Student: The target is a DUF4031 domain-containing protein from Gammaproteobacteria: MSIYVDNSKVAFKGREWCHMMADTLQELHYFAAKMGVDPRLFHRSASYPHYDITIQMRETMISHGAIIADRRTIIACGKKLKIELALECK

The starting binder is a nanobody: DVQLVESGGGLVQPGGSLRLSCAASGFTVSTYLMSWFRQAPGKEREFIGAINWKGGYKYYAVSEKGRFTISRDNSKNTLYLQMNSLRPEDTAVYYCAAERASNSHPSGFDIDYWGQGTLVTVSS

A model of the two together, with the target as the first chain:
Amino acid sequence: MSIYVDNSKVAFKGREWCHMMADTLQELHYFAAKMGVDPRLFHRSASYPHYDITIQMRETMISHGAIIADRRTIIACGKKLKIELALECK
Amino acid sequence: DVQLVESGGGLVQPGGSLRLSCAASGFTVSTYLMSWFRQAPGKEREFIGAINWKGGYKYYAVSEKGRFTISRDNSKNTLYLQMNSLRPEDTAVYYCAAERASNSHPSGFDIDYWGQGTLVTVSS
């Protein structure tokens, strides 16, 4: 059971953003709740399900033990979440 | 002493509604991450949703899409779960849970307090 943050750095509205993922959707949503991430920042229709988080929040999450994911980990994690999301939407 | 006491469970027909309550004592619900879980016989405990202390944002498991609503009443120190369009697969013991923000870790559910549970049975 792990929380992952990636290495993306997307500029938007004067801030820089990256992605938060997890091993399961339940863990992802629960952790978003713990960190106060706006639920509207959850993107189920993207290439892979994720929350957008600021770089400041990313650093906070890393200090508390979130895993910095490389491209392979992001792809593997994202495939699992996408399958889980498709099963729950049936 | 900390205590979470769920109530409002019972027998309901498919398509019906129930409102569960979780009365808290020994701490203030608005300073904790308050959540609902459920456990059907022989299954793992399943996250339903949460309401955080800060702006009151509500988070739901995808499977509960649009049928369940979490709320709280800070003046009564009580958490609620409104369940609509109930189905037989919603039959479970429903648990209230609380986690203080200072315990928060990026992984896992680190629940400080659990309620005793209230049984919801959806059957014709």

Where do they meet?

Tutor: Mainly along the target helix bearing Tyr30, Ala33 and Lys34. Binder Leu33 in CDR1 rests on all three, CDR2 covers the adjoining loop, and CDR3 stretches from the helix to target His64. Numbering is sequential along each chain, not by an antibody scheme. All structures and outcomes here are computed, so real binding may differ.

Student: Binder Pro106 lies against target Phe31, His64 and Gly65. With P106A, would the binder hold on more firmly?

Tutor: Yes, far more firmly in the prediction, and this becomes the working design. Ala106 additionally reaches target Ile3 and Ala66, and forms a backbone-to-backbone hydrogen bond with His64. Proline has no amide hydrogen to donate, which may explain the gain. Binder Asp110 also gains a salt bridge to target Lys34.

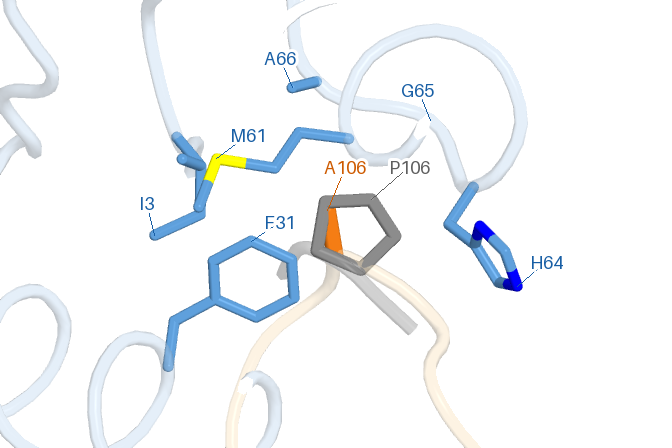
P106A near target Phe31 and His64, with the old side chain gray, the new one orange and target residues blue. Dashes in these pictures mark polar contacts in a single prediction; only those that persist from model to model count as bonds in the text.

Student: Binder Ser104 hydrogen-bonds to target His64. Is S104E a help, a hindrance or neither?

Tutor: A predicted hindrance. Glu104 keeps that bond, but the binder's Asp110 salt bridge disappears. Another negative charge may unsettle the loop.

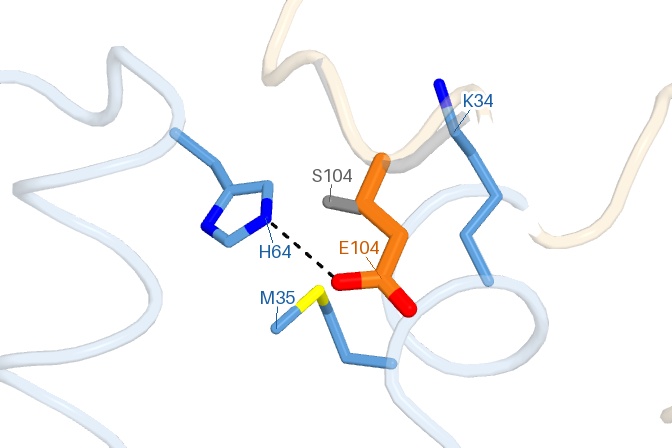
S104E beside target Lys34, Met35 and His64.

Student: Binder Tyr59 covers target Ala32, Ala33, Val37 and Pro39, hydrogen-bonding to Val37's backbone. Binder Phe109 touches target Met1, Gln26 and Tyr30, and Asp110 has its bridge. What is the expected effect of Y59I+F109K+D110Y?

Tutor: Diminished binding is expected. The hydrogen bond and bridge go, and Lys109 retains only target Tyr30. Any of these losses could contribute.

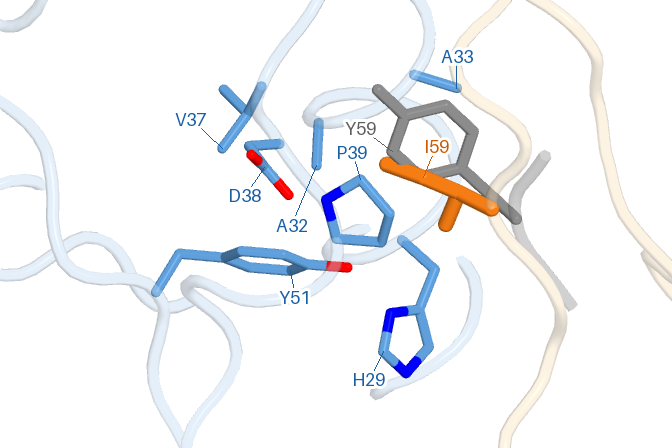
Y59I among target His29, Ala33, Val37 and Pro39.

Student: Binder Val29 has no steady target contact, while Ser104 bonds to target His64. Does V29I+S104R strengthen or weaken binding?

Tutor: It is predicted to strengthen it, and both mutations join the working design. Arg104 gives up the hydrogen bond but lies against target Met35 and His64, while Ile29 stays out of contact. Arginine's reach is a plausible cause, though neither mutation is tested alone.

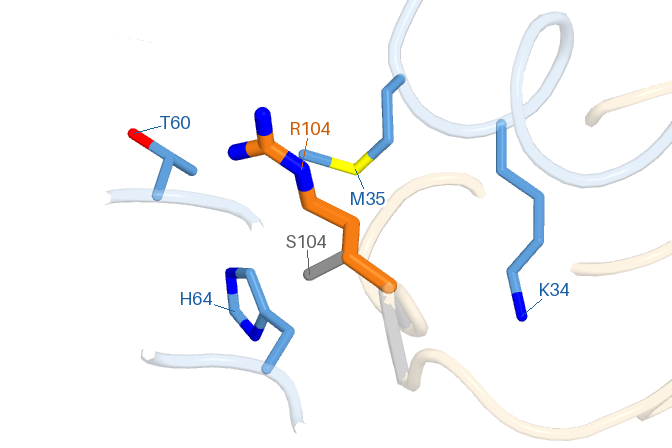
S104R beside target Met35 and His64.

Student: Binder Tyr57 touches target Asp38 and Pro39, Tyr59 bonds to target Val37, and Phe109 now meets target Gln26, Glu27 and Tyr30. Should Y57P+Y59S+F109P be adopted or avoided?

Tutor: Avoided, since predicted binding drops. Pro57 meets only target Gly36, Ser59 grazes target Pro39, and Pro109 keeps only target Tyr30. Removing three aromatic rings probably costs packing, and the prolines may distort the backbone.

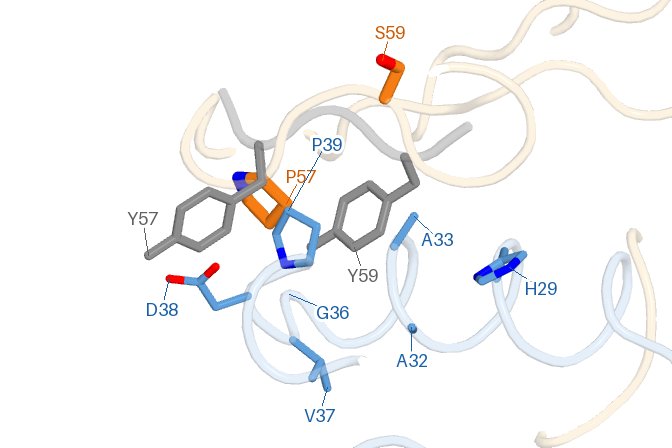
Y59S and Y57P near target Gly36, Val37 and Pro39.

Student: Binder Gly55 makes no lasting contact, His105 bonds through its backbone to target Lys34, and Phe109 sits as before. Would G55R+H105S+F109W hold the target more firmly?

Tutor: Yes, according to the model, and all three are carried forward. Trp109 adds target Met1 to the old ring's contacts, Ser105 keeps the backbone bond, and Arg55 finds no steady partner. The larger ring may help, but the credit cannot be divided.

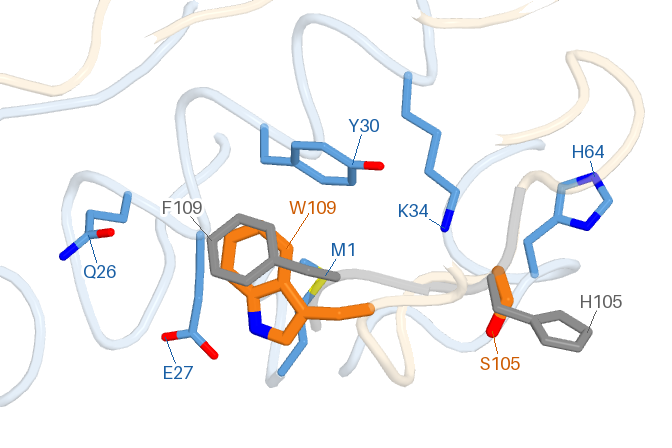
F109W and H105S with target Met1, Glu27, Tyr30 and Lys34.

Student: Binder Asn103 grazes target Lys34, Ala106 nestles by target Phe31, and Ile111 rests on target Tyr30. What is the verdict on N103D+A106M+I111H?

Tutor: A hindrance, as modelled. Asp103 forms a salt bridge with target Lys34 while Asp110 loses its own. Met106 adds target Met35 and Met61, and His111 stays on Tyr30. Methionine may crowd its site, but the contacts don't settle the cause.

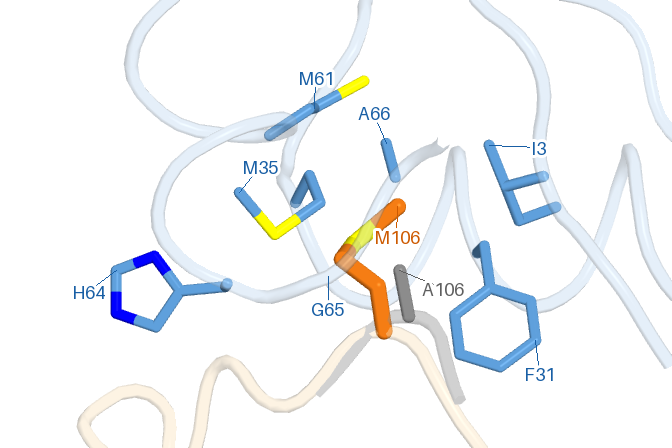
A106M among target Phe31, Met35, Met61 and His64.

Student: Binder Leu33 sits on target Tyr30, Ala33 and Lys34. What should we expect from L33Y?

Tutor: Greatly diminished binding is expected. Tyr33 hydrogen-bonds to the backbone of target Lys34 but leaves Tyr30 and Ala33. The ring is probably too bulky to fit against the helix as leucine does.

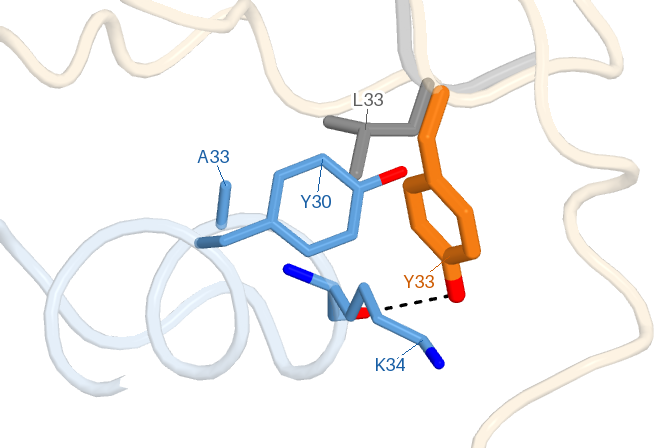
L33Y against target Tyr30, Ala33 and Lys34.

Student: Binder Tyr59 still spans target Ala32, Ala33, Val37 and Pro39. Does Y59R alone strengthen or weaken binding?

Tutor: It is predicted to weaken it sharply. Arg59 hydrogen-bonds to target His29 and Tyr51 but abandons both alanines and Val37. New polar bonds apparently cannot replace a ring covering this nonpolar patch and bonding to its backbone.

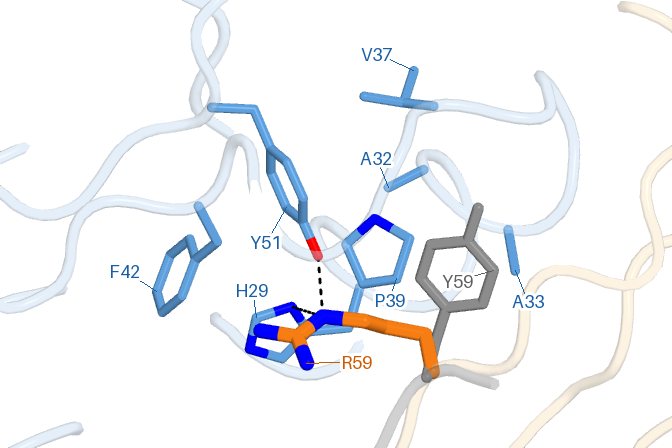
Y59R near target His29, Val37, Pro39 and Tyr51.

Student: Binder Ile111 touches target Tyr30. Should I111H by itself be adopted or avoided?

Tutor: It is predicted to be neutral, so the working design keeps isoleucine. His111 still rests on target Tyr30, which may be enough. This suggests that the drop with N103D+A106M+I111H owes more to the other two mutations.

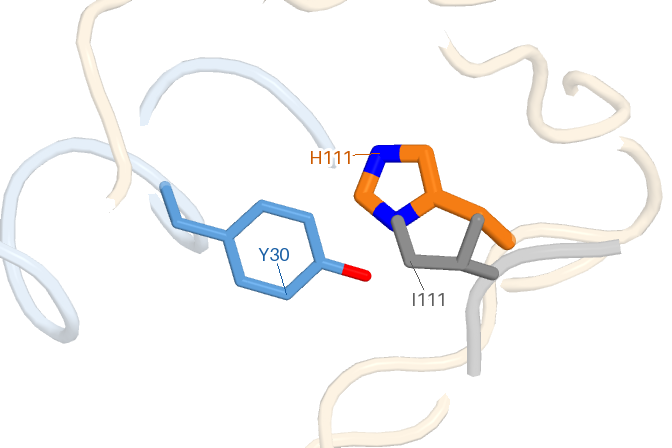
I111H beside target Tyr30.

Student: Binder Glu99 hydrogen-bonds to target Tyr30 and pairs with Lys34's charge. Binder Tyr59 and Ser105 bond to target Val37 and Lys34, respectively. Would Y59N+E99F+S105Q give a firmer hold?

Tutor: No, the predicted hold is looser. Asn59 bonds to target Tyr51 instead, Phe99 loses both polar interactions, and Gln105 keeps the backbone bond. The losses at 59 and 99 are both plausible causes.

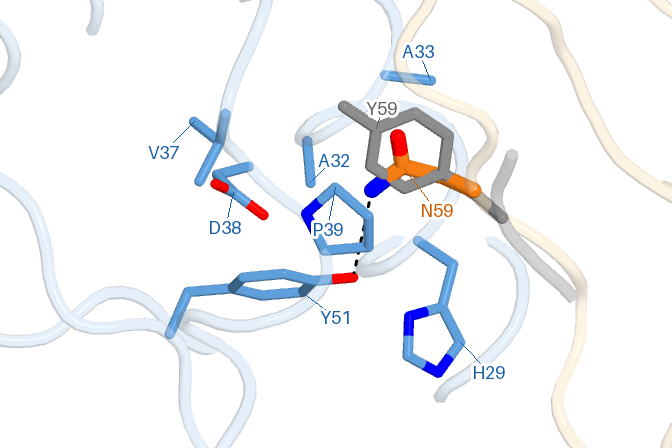
Y59N near target Ala33, Val37, Pro39 and Tyr51.

Student: Binder Asn52 and Tyr59 hydrogen-bond to the target backbone at Ala33 and Val37. Does N52D+Y59L help, hinder or do neither?

Tutor: It hinders greatly in the prediction. Both bonds vanish, although Leu59 preserves much of the packing. Neither new side chain normally donates a hydrogen bond, so backbone carbonyls may be left without partners.

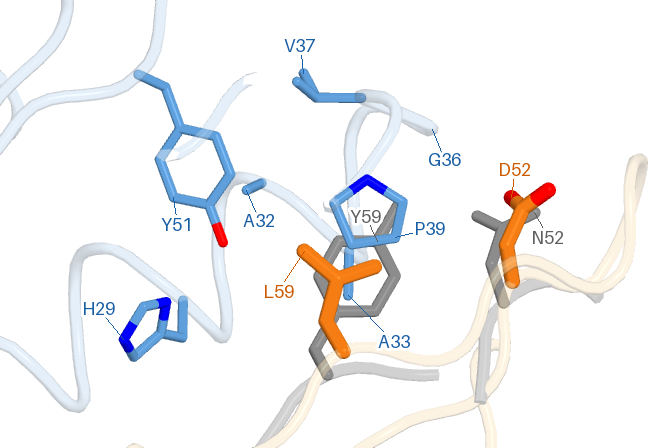
Y59L and N52D near target Ala33, Gly36 and Val37.

Student: Back at binder Ile111, on target Tyr30, what effect is expected from I111W?

Tutor: It is expected to diminish binding. Trp111 still touches Tyr30, but neighbouring binder Asp110 loses its salt bridge. Since histidine is tolerated here, tryptophan's size is the likely problem.

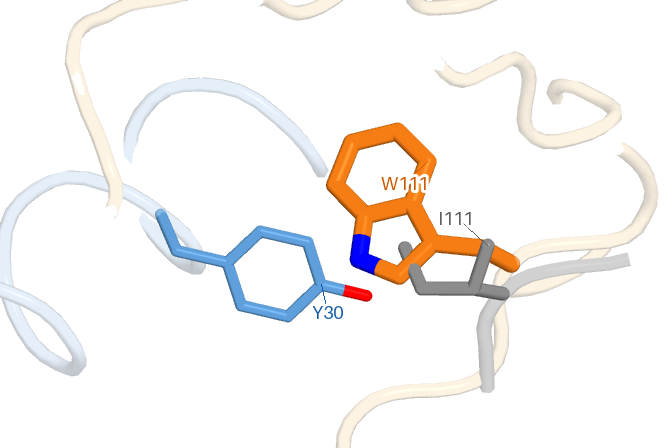
I111W beside target Tyr30.

Student: Binder Tyr57 lies along target Val37 to Pro39, Ser105 bonds to target Lys34, and Trp109 covers target Met1, Gln26, Glu27 and Tyr30. Does Y57L+S105H+W109F strengthen or weaken binding?

Tutor: Neither; predicted binding stays about the same, and the working design stands. Leu57 keeps only target Pro39, but His105 and Phe109 preserve their positions' contacts. Tryptophan therefore seems dispensable at 109.

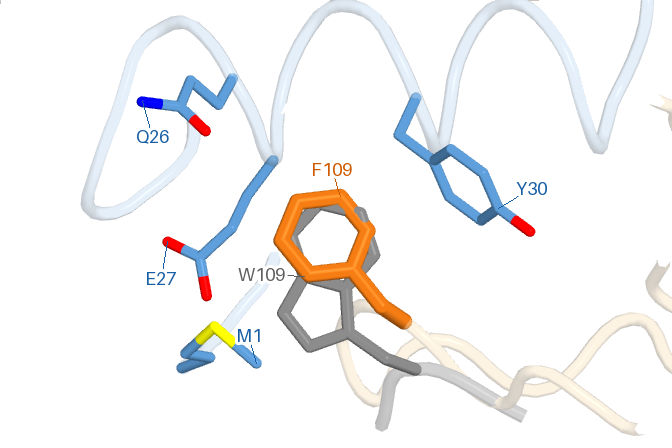
W109F with target Met1, Gln26, Glu27 and Tyr30.

Student: Binder Ser35 skims target Tyr30, Ile111 rests on it, and Asn52 bonds to target Ala33. Should S35W+N52W+I111F be adopted or avoided?

Tutor: Avoided, as computed binding falls steeply. Both tryptophans reach the helix, but the Asn52 bond goes, Phe111 makes only glancing contact, and binder Leu33 loses all its target partners. The added bulk probably pushes that leucine off the helix.

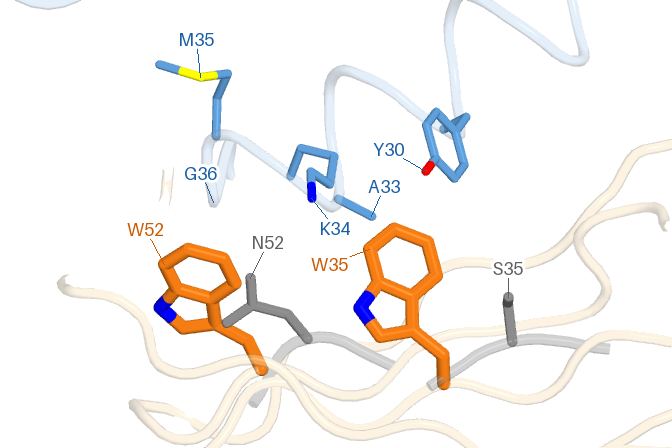
N52W and S35W near target Tyr30, Ala33 and Lys34.

Student: Binder Tyr57 lines target Val37 to Pro39, Asn103 grazes target Lys34, and Ala106 meets target Ile3, Phe31 and His64 to Ala66. Would Y57L+N103S+A106V hold on more firmly?

Tutor: No, less firmly in the model. Leu57 keeps only target Pro39, and Ser103 makes little contact. Val106 loses target Ile3, Phe31, Ala66 and the backbone bond to His64. Y57L also appears in a neutral variant, so suspicion falls on the branched valine, without proof.

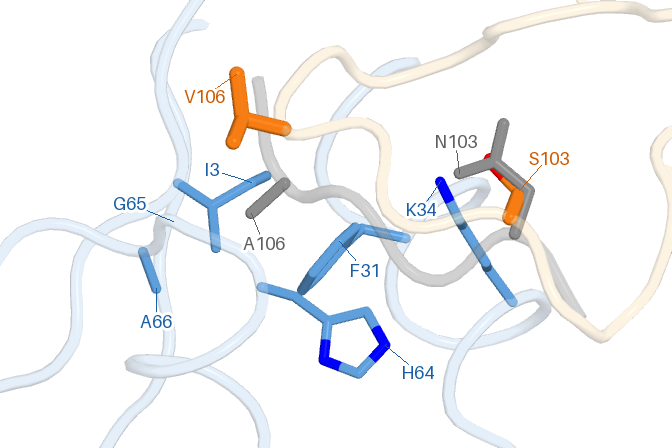
A106V and N103S near target Phe31, Lys34 and His64.

Student: Which design comes out best overall?

Tutor: The one carrying V29I+G55R+S104R+H105S+P106A+F109W. It is predicted to bind far better than the start, with a confidently modelled interface: DVQLVESGGGLVQPGGSLRLSCAASGFTISTYLMSWFRQAPGKEREFIGAINWKRGYKYYAVSEKGRFTISRDNSKNTLYLQMNSLRPEDTAVYYCAAERASNRSASGWDIDYWGQGTLVTVSS

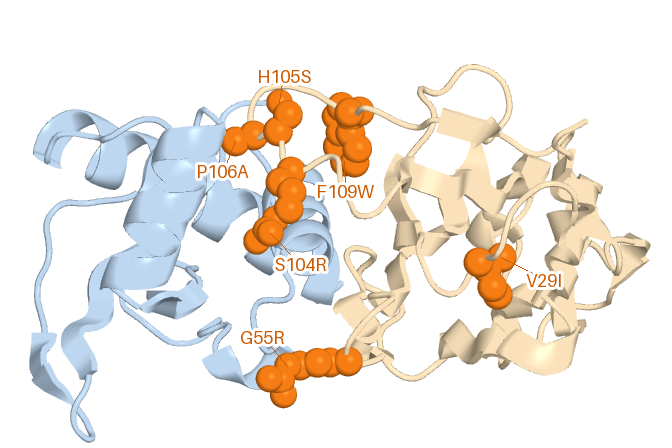
The final complex, with the target pale blue, the binder pale orange and side chains that differ from the start as orange spheres.

Student: What does this target want from a binder?

Tutor: The predictions favor a close fit around target Tyr30, Ala33 and Lys34. The clearest preferences on the binder are Leu33 against the helix, Tyr59 for packing plus a hydrogen bond to the target backbone, and a small Ala106 whose backbone can pair with target His64.

With less certainty, because the evidence comes from combined mutations, they favor binder Asn52 as a hydrogen-bond donor, acidic Glu99 and Asp110 beside target Lys34, arginine at 104 and an aromatic ring at 109. Binder position 105 accepts serine or histidine, and 111 isoleucine or histidine.

They argue against glutamate at 104, replacing Tyr59, and oversized rings at 33 or 111. Extra contacts are no guarantee of better predicted binding when they displace existing ones.